Mutating a nanobody against a tetratricopeptide repeat protein

The target, a tetratricopeptide repeat protein from Gammaproteobacteria: AYKQGNISQALALYAPLAQQSGAQGASAKLFRADVLRHNKDLPQAEQTLRSLLNDDPQNAAARENLYYVLREQNKSAEAQAMLQT

The starting nanobody, numbered sequentially along the chain: QVQLQESGGGLVQAGGSLRLSCAASGNIISINHSGWYRQAPGKEREFVAGISRNGETLYADSVKGRFTISRDNAKNTVYLQMNSLKPEDTAVYYCAVVFLRGSGGYRVDVYWGQGTQVTVSS

Predicted starting complex, target first:
Amino acid sequence: AYKQGNISQALALYAPLAQQSGAQGASAKLFRADVLRHNKDLPQAEQTLRSLLNDDPQNAAARENLYYVLREQNKSAEAQAMLQT
Amino acid sequence: QVQLQESGGGLVQAGGSLRLSCAASGNIISINHSGWYRQAPGKEREFVAGISRNGETLYADSVKGRFTISRDNAKNTVYLQMNSLKPEDTAVYYCAVVFLRGSGGYRVDVYWGQGTQVTVSS
């Protein structure tokens, strides 16, 4: 659900940085996913984290966050896969 | 209700330094993410620096290597150390803080300060 425009402001804070590659881009995507998850925009949080993992498969923070996002969506098999790598 | 007080702006010669502070007060649960933005006359507000709840820092390319963002969680304060200042750094600087609420009522709140003027003369 979209709340009072605060989510739009939060997402705008990091939007240009999330397009960058490298460490800063990864950090911006983690921030974006964190905001989206707390606002219950789980499909978008998942998409953001999968984009991050495509560029950095060994990112432990992204895997951990994706696990919880998948669990919140009742995608148990996919969530379990995040733990096993 | 949360209030943000920016301080540390002013007039400085090119090459000089300033340290901005953004102190949060009021009904504070916890500061999760924060950042600094700036707006020069006639221009759109732009991102300067950010610090995540995990302490990871992000910088706009134009300030990387010259500015350092930091946070003191005990004081609920975010800092921006600005070194090697240039006339193009002249702007009103705003802090923003993001509160992420826990279980039972997920919510994202963003608060902005009133801004502090930084003027860099050549």
């Amino acid at each position: 659900a979209y709340k009072q425009g605060n989510i739009s402001q939060a997402l705008a804070l990091y939007a240009p940085l999330a397009q960058q590659s490298g460490a800063q881009g990864a950090s911006a995507k983690l921030f974006r996913a964190d905001v989206l998850r707390h606002n219950k925009d789980l499909p978008q949080a998942e998409q953001t984290l999968r984009s991050l993992l495509n560029d950095d498969p060994q990112n432990a923070a992204a895997r951990e966050n994706l696990y919880y996002v998948l669990r919140e969506q009742n995608k148990s098999a996919e969530a379990q896969a995040m733990l096993q790598t | 209700q949360v209030q943000l007080q920016e301080s540390g702006g002013g007039l400085v010669q090119a090459g000089g330094s300033l340290r901005l502070s953004c102190a949060a007060s009021g009904n504070i649960i916890s500061i999760n993410h924060s950042g600094w933005y700036r707006q020069a006359p006639g221009k759109e507000r732009e991102f300067v620096a950010g610090i995540s709840r995990n302490g990871e820092t992000l910088y706009a390319d134009s300030v990387k290597g010259r500015f350092t963002i930091s946070r003191d969680n005990a004081k609920n304060t975010v800092y921006l150390q600005m070194n090697s200042l240039k006339p193009e750094d002249t702007a009103v600087y705003y802090c923003a803080v993001v509160f992420l609420r826990g279980s039972g009522g997920y919510r994202v709140d963003v608060y902005w300060g009133q801004g502090t003027q930084v003027t860099v003369s050549s």

Every structure and effect described here was computed, and none has been confirmed by experiment.

The first candidate carried R107Q+V108M, and its predicted hold on the target was far looser. In the starting binder's CDR3 loop, Arg107 had only grazed the target's His38, while Val108 sat against the target's Val35 and His38. The mutant could not be placed reliably. A long methionine may fit poorly where a compact valine sat, but the mutations were not tested separately.

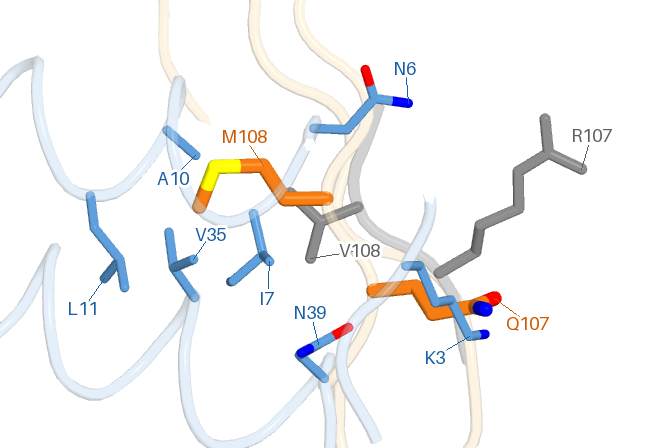
R107Q+V108M laid onto the earlier pose near the target's Val35 and Asn39, with old side chains gray, new ones orange and target residues blue. The close-ups each come from a single predicted structure, whose polar contacts are dashed; the text counts only contacts that most of the models share.

Once L100D was introduced into the starting design, the modelled interaction weakened. Leu100, also in CDR3, had rested on the target's Val35 and His38, and the aspartate version had no dependable pose. Pressing a charge against valine probably costs hydration without replacing the lost hydrophobic contact.

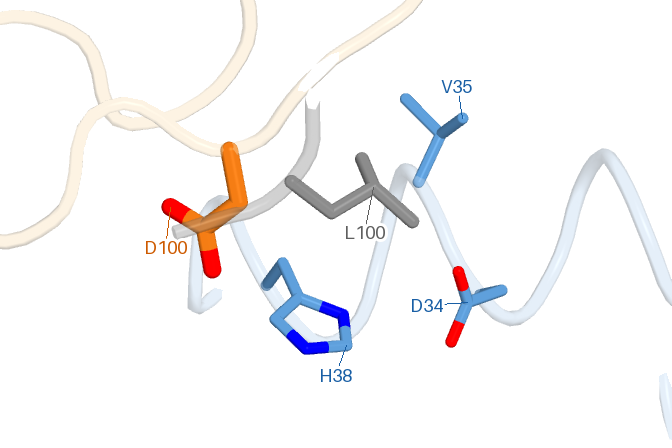
L100D beside the target's Asp34, Val35 and His38.

With S34R+L58M, binding was expected to stay about the same. Position 34 in CDR1 kept its hydrogen bond to the target's Tyr14, which runs through the binder's backbone and so can survive a side-chain swap. In CDR2, Met58 covered the target's Tyr14, Leu17, Ser27 and Ala28 as leucine had, and also reached Gln24. One flexible hydrophobic residue apparently stood in for another, and the starting design remained the current lead.

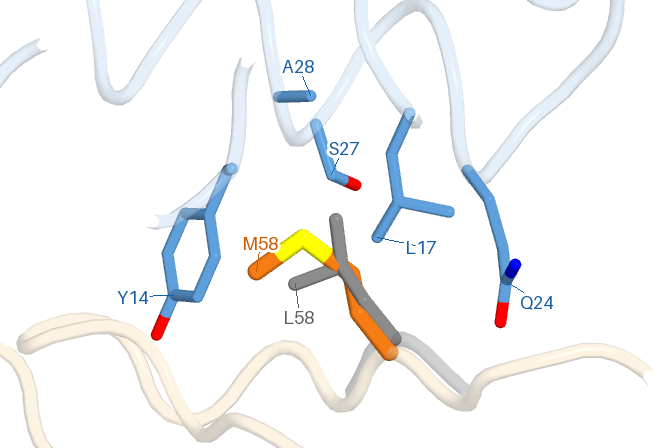
L58M among the target's Tyr14, Leu17, Gln24, Ser27 and Ala28.

The pair S103F+D109N was predicted to stabilize the complex. Neither new CDR3 residue made lasting contact with the target, although Asp109 had brushed the target's Asn6. Instead, the binder's Tyr106 settled against Asn6. A shift in the loop's shape could explain the gain, but neither mutation can be credited alone. This candidate became the current lead.

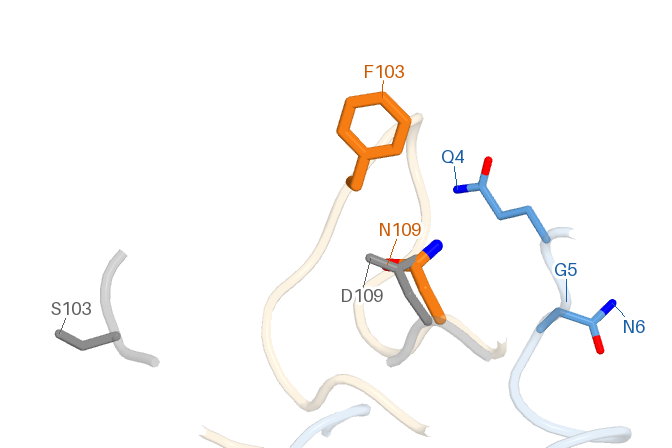
S103F+D109N with the target's Gln4, Gly5 and Asn6.

In the I51F variant, computed recognition of the target was about equal to that of the current lead. Ile51 in CDR2 had been at the fringe of the target's Tyr14, and Phe51 formed a backbone hydrogen bond to it. That bond made no direct use of the new ring, and the mutation was not kept.

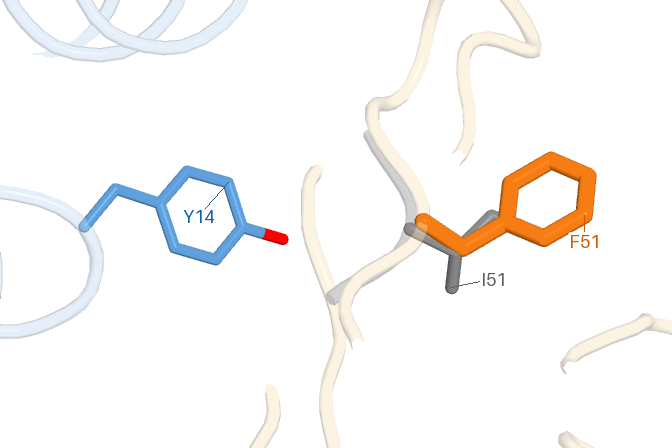
I51F next to the target's Tyr14.

Next came F103G, which greatly loosened the binder's predicted hold. Phe103 had no persistent contact with the target, yet the glycine version could not be positioned with confidence. The contacts do not explain this. Glycine allows more backbone freedom than either serine or phenylalanine, so it may have left CDR3 too floppy.

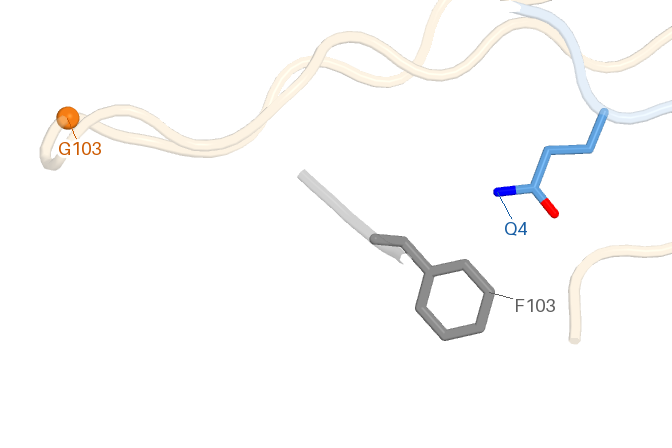
F103G laid onto the earlier pose, with the target's Gln4.

When S52L was introduced, the modelled interaction strengthened. Ser52 in CDR2 had made no consistent contact, whereas leucine reached the target's Tyr14, Ser27 and Phe31. The binder's Val98 also came up against Phe31. Leucine seems to have filled vacant space beside the aromatic rings, burying surface that a small polar serine could not. This candidate became the current lead.

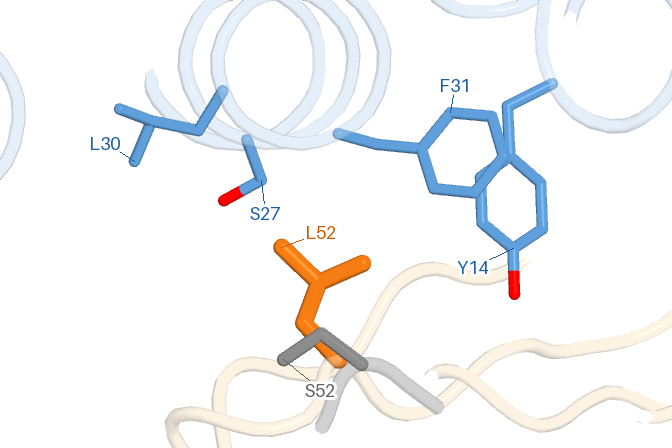
S52L among the target's Tyr14, Ser27, Leu30 and Phe31.

Adding L52Y+L58P was expected to weaken binding sharply. These CDR2 leucines had covered neighboring parts of the target, Leu52 at Tyr14, Ser27 and Phe31, and Leu58 at Leu17, Gln24, Ser27 and Ala28. No trustworthy pose emerged without them. Tyrosine may be too bulky and proline may distort the backbone, and either could have been enough.

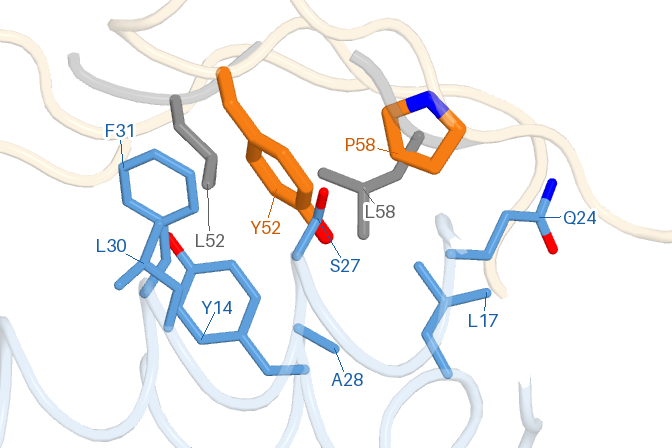
L52Y+L58P facing the target's Tyr14, Leu17, Ser27, Ala28 and Phe31.

The combination L52D+R107M strongly destabilized the predicted complex, leaving the binder's placement uncertain. Arg107 had lain along the target's Asn39 and Lys40, so methionine removed a positive charge close to that lysine. Any relief was plausibly outweighed by putting a charged aspartate where Leu52 had met the target's aromatic rings, though the two effects cannot be separated here.

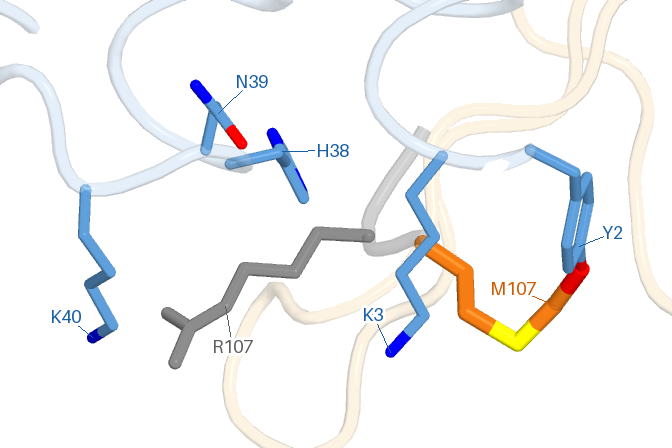
R107M near the target's His38, Asn39 and Lys40.

In the L52S+Y106H variant, predicted recognition was poorer than in the current lead. Ser52 touched only the target's Phe31, giving up Tyr14 and Ser27, and the binder's Val98 lost Phe31. His106 did not maintain tyrosine's contacts with the target's Gly5 and Asn6. New contacts from the binder's Val108 to Ile7 and Tyr111 to Gln4 evidently did not make up for these losses.

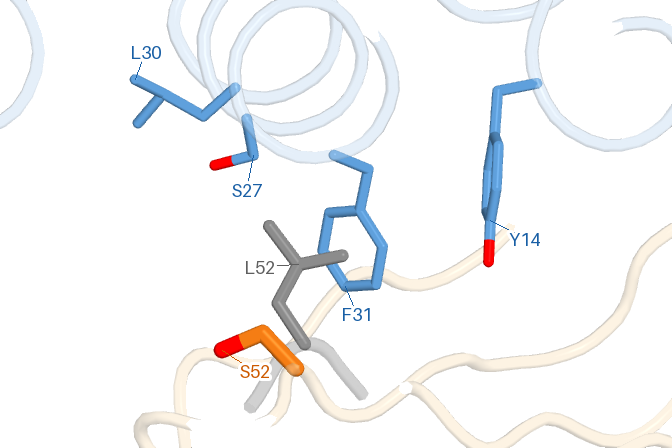
L52S with the target's Tyr14, Ser27 and Phe31.

The mutation V110Y made the computed hold looser. Val110 in CDR3 had nestled against the target's Gln9, Ala10 and Leu13, with a backbone-to-backbone hydrogen bond to Gln4. Tyrosine moved that bond to Gly5 and traded contact with Gln9 for Gly5. The binder's Tyr37 also lost its hydrogen bond to the backbone of Leu13, and Tyr106 left Asn6. The large ring appears to have nudged its neighbors out of place.

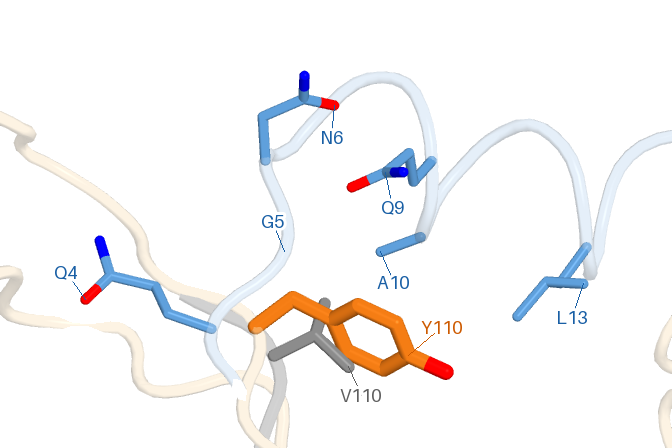
V110Y beside the target's Gly5, Gln9, Ala10 and Leu13.

Once S34Y+L52Y was introduced, the modelled interaction weakened drastically, and no convincing pose remained. The binder's Ser34 and Leu52 had both engaged the target's Tyr14, through a backbone hydrogen bond and side-chain packing respectively. Position 34 had accepted a large arginine earlier, which casts some suspicion on Tyr52, but the two new rings could also have crowded each other.

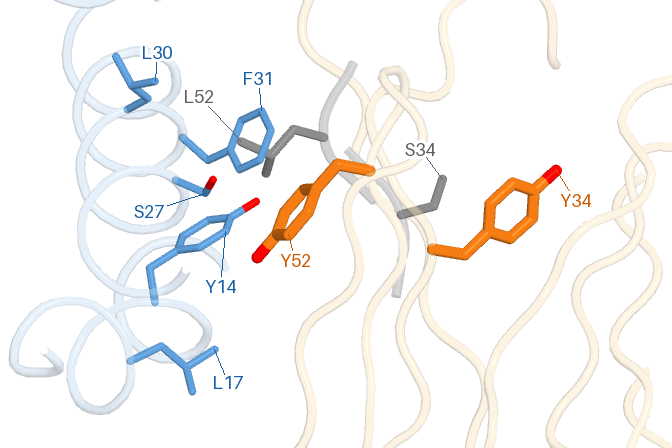
S34Y+L52Y around the target's Tyr14, Leu17 and Phe31.

With L52F alone, binding was expected to be much weaker. Phenylalanine met the same target residues as leucine: Tyr14, Ser27 and Phe31. Around the target's Asp34, the binder's His33 lost a packing contact and Leu100 gained one, while the binder's Arg53 moved away from the like-charged Arg37. These shifts do not readily explain so large a drop. Together with the tyrosine candidates, the result suggests that a rigid ring fits this space worse than a branched aliphatic chain.

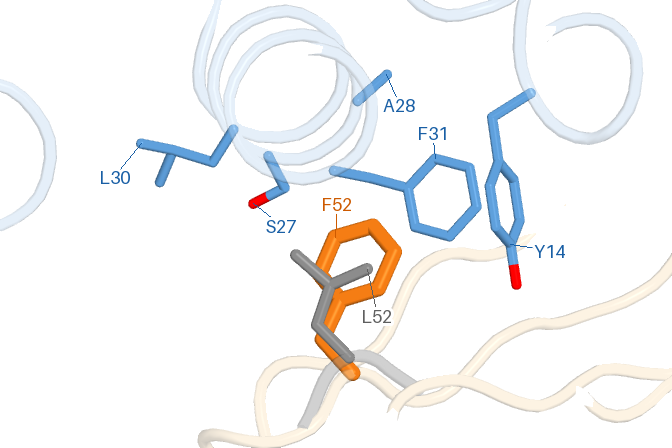
L52F against the target's Tyr14, Ser27 and Phe31.

The swap Y111A left the predicted stability of the complex essentially unchanged. Tyr111, at the end of CDR3, had leaned on the target's Lys3, and alanine made no lasting contact. The binder's Leu100 picked up the target's Asp34 while Val108 lost Val35. The lysine contact seemed dispensable, but removing it brought no benefit, so the current lead stayed.

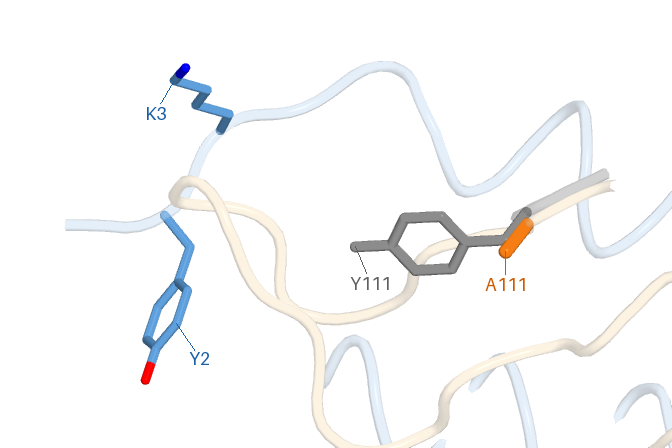
Y111A near the target's Tyr2 and Lys3.

In the L52S+G104Y variant, computed recognition was far poorer than in the current lead. This time Ser52 kept none of leucine's contacts. Gly104 in CDR3 had skimmed the target's Lys3, but tyrosine found no steady partner, and the binder's Tyr106 slipped off the target's Asn6. Losing leucine probably hurt, and replacing a loop glycine may have added to the damage.

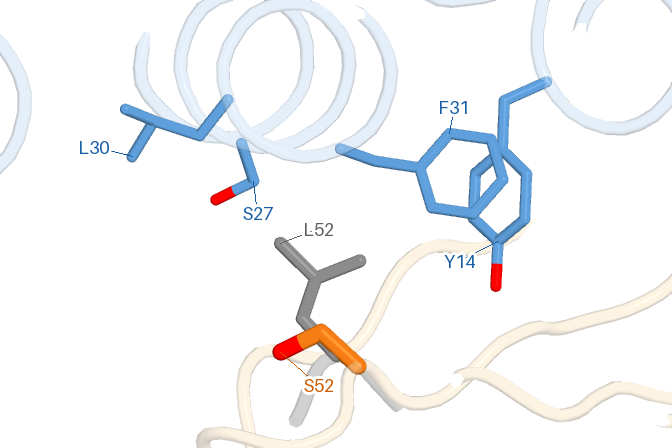
L52S opposite the target's Tyr14, Ser27 and Phe31.

After R107Y, the predicted hold was neither tighter nor looser. Tyrosine preserved arginine's contacts with the target's Asn39 and Lys40, added Tyr2, and removed the like-charge pairing with Lys40. Meanwhile, the binder's Leu52 lost the target's Tyr14 and Leu100 lost Val35. The gains and losses may have cancelled, and the mutation was not carried forward.

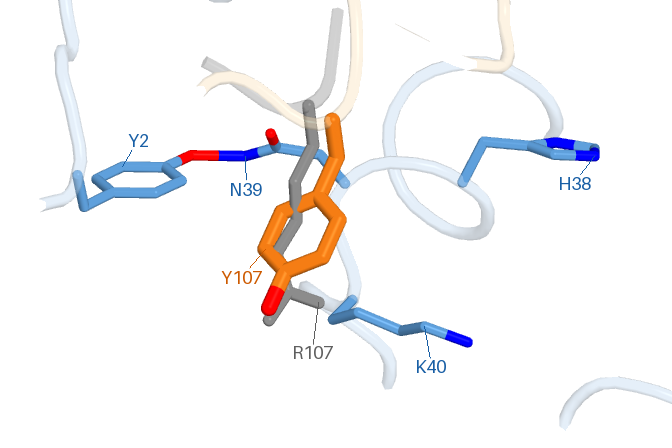
R107Y beside the target's Tyr2, Asn39 and Lys40.

When I31D+V110L was introduced, the modelled interaction strengthened. Position 31 in CDR1 had no regular target contact before or after. Leu110 stayed against the target's Gln9 and Leu13 but gave up Ala10 and the backbone bond to Gln4. The binder's Val98 now reached Ala10, while Tyr106 left Asn6. The hydrophobic side chains may have settled into a better arrangement, although a contribution from Asp31 cannot be excluded. This candidate became the current lead.

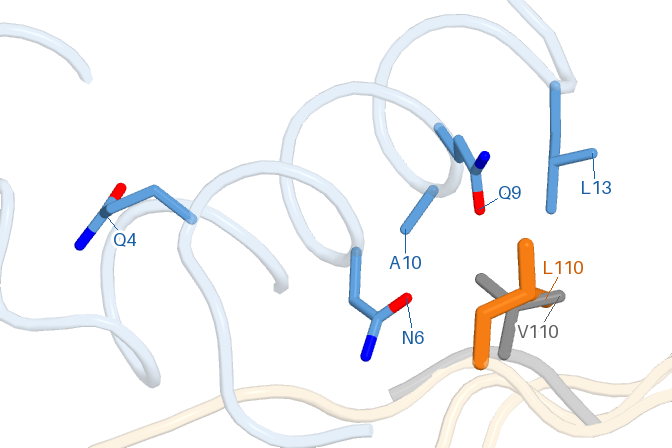
V110L with the target's Gln9, Ala10 and Leu13.

Introducing Y59A+V98N was expected to weaken binding severely, and the resulting pose was unreliable. Tyr59 in CDR2 had bonded to the target's Gln24 through its backbone, which alanine could in principle still do. Val98 in CDR3 had bridged the target's Ala10 and Phe31, a nonpolar setting unlikely to satisfy asparagine's amide. That makes V98N a plausible culprit, without clearing Y59A.

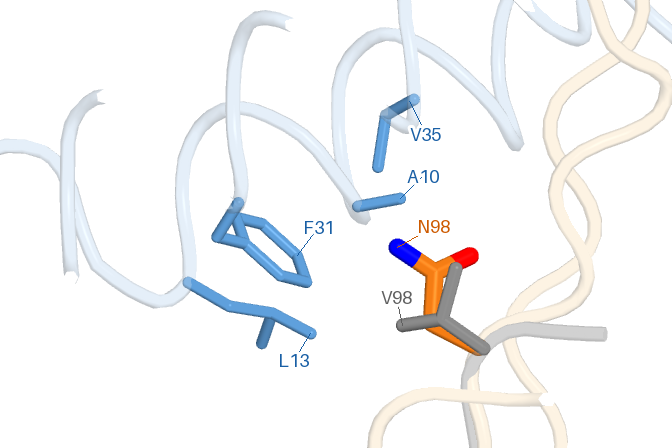
V98N laid onto the earlier pose near the target's Ala10, Leu13 and Phe31.

On its own, V98A greatly destabilized the predicted complex. Alanine still touched the target's Phe31 but fell short of Ala10, and the binder's Leu110 lost the target's Leu13. Valine's branched side chain probably both fills this space and supports the packing next to it, something a smaller or more polar residue would struggle to do.

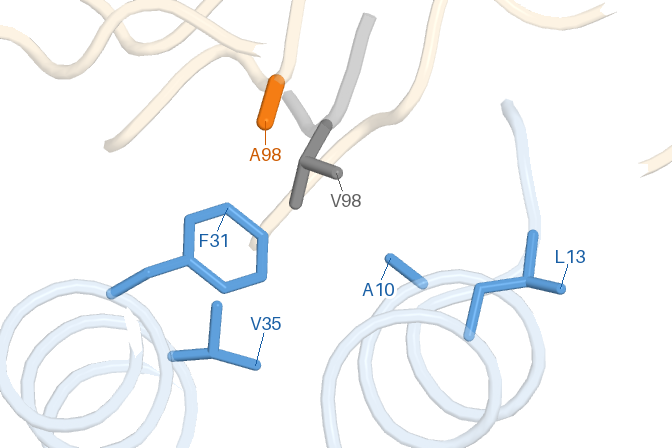
V98A among the target's Ala10, Leu13, Phe31 and Val35.

The best design overall combined I31D+S52L+S103F+D109N+V110L. It had a confidently modelled interface and was predicted to bind far better than the starting nanobody.

Its sequence: QVQLQESGGGLVQAGGSLRLSCAASGNIISDNHSGWYRQAPGKEREFVAGILRNGETLYADSVKGRFTISRDNAKNTVYLQMNSLKPEDTAVYYCAVVFLRGFGGYRVNLYWGQGTQVTVSS

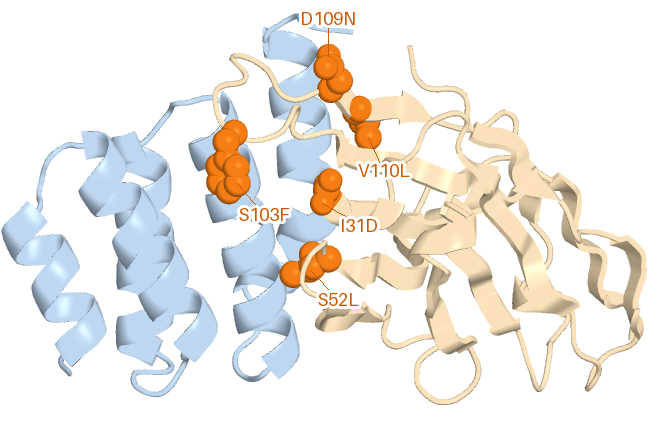
The final complex, with the target pale blue, the binder pale orange and side chains that differ from the start shown as orange spheres.

The predictions favor a binder that covers this target's hydrophobic helical face with medium-sized aliphatic side chains. The clearest preferences are leucine at binder position 52, against the target's Ser27 and Phe31, valine at 98, between Ala10 and Phe31, and leucine at 100, against Val35 and His38. Leucine or valine at 110 suits the target's Gln9 and Leu13. Leucine at 58, or apparently methionine, covers Tyr14, Leu17, Ser27 and Ala28.

Other contacts in the best model were never varied alone, so their importance is less certain. The binder's Val108 lies on the target's Val35, His38 and Asn39, and the framework residues Tyr37, Phe47 and Trp112 cover Leu13, Tyr14 and Leu17. The binder's His33 and Arg53 meet the target's Asp34 with a hydrogen bond and a salt bridge. Glu56 bonds to the target's Ser27, and the backbones of binder residues 34 and 59 bond to Tyr14 and Gln24.

The predictions argue against aromatic rings at 52, tyrosine at 110, aspartate at 100, and probably small or polar residues at 52 and 98. They also disfavor glycine at 103, even though that position makes no steady contact. Binder positions 51, 107 and 111 each tolerated a substitution, but the modelled gains did not come from there. On this target, the computed results favor side chains that fit the hydrophobic surface closely over those that merely add bulk.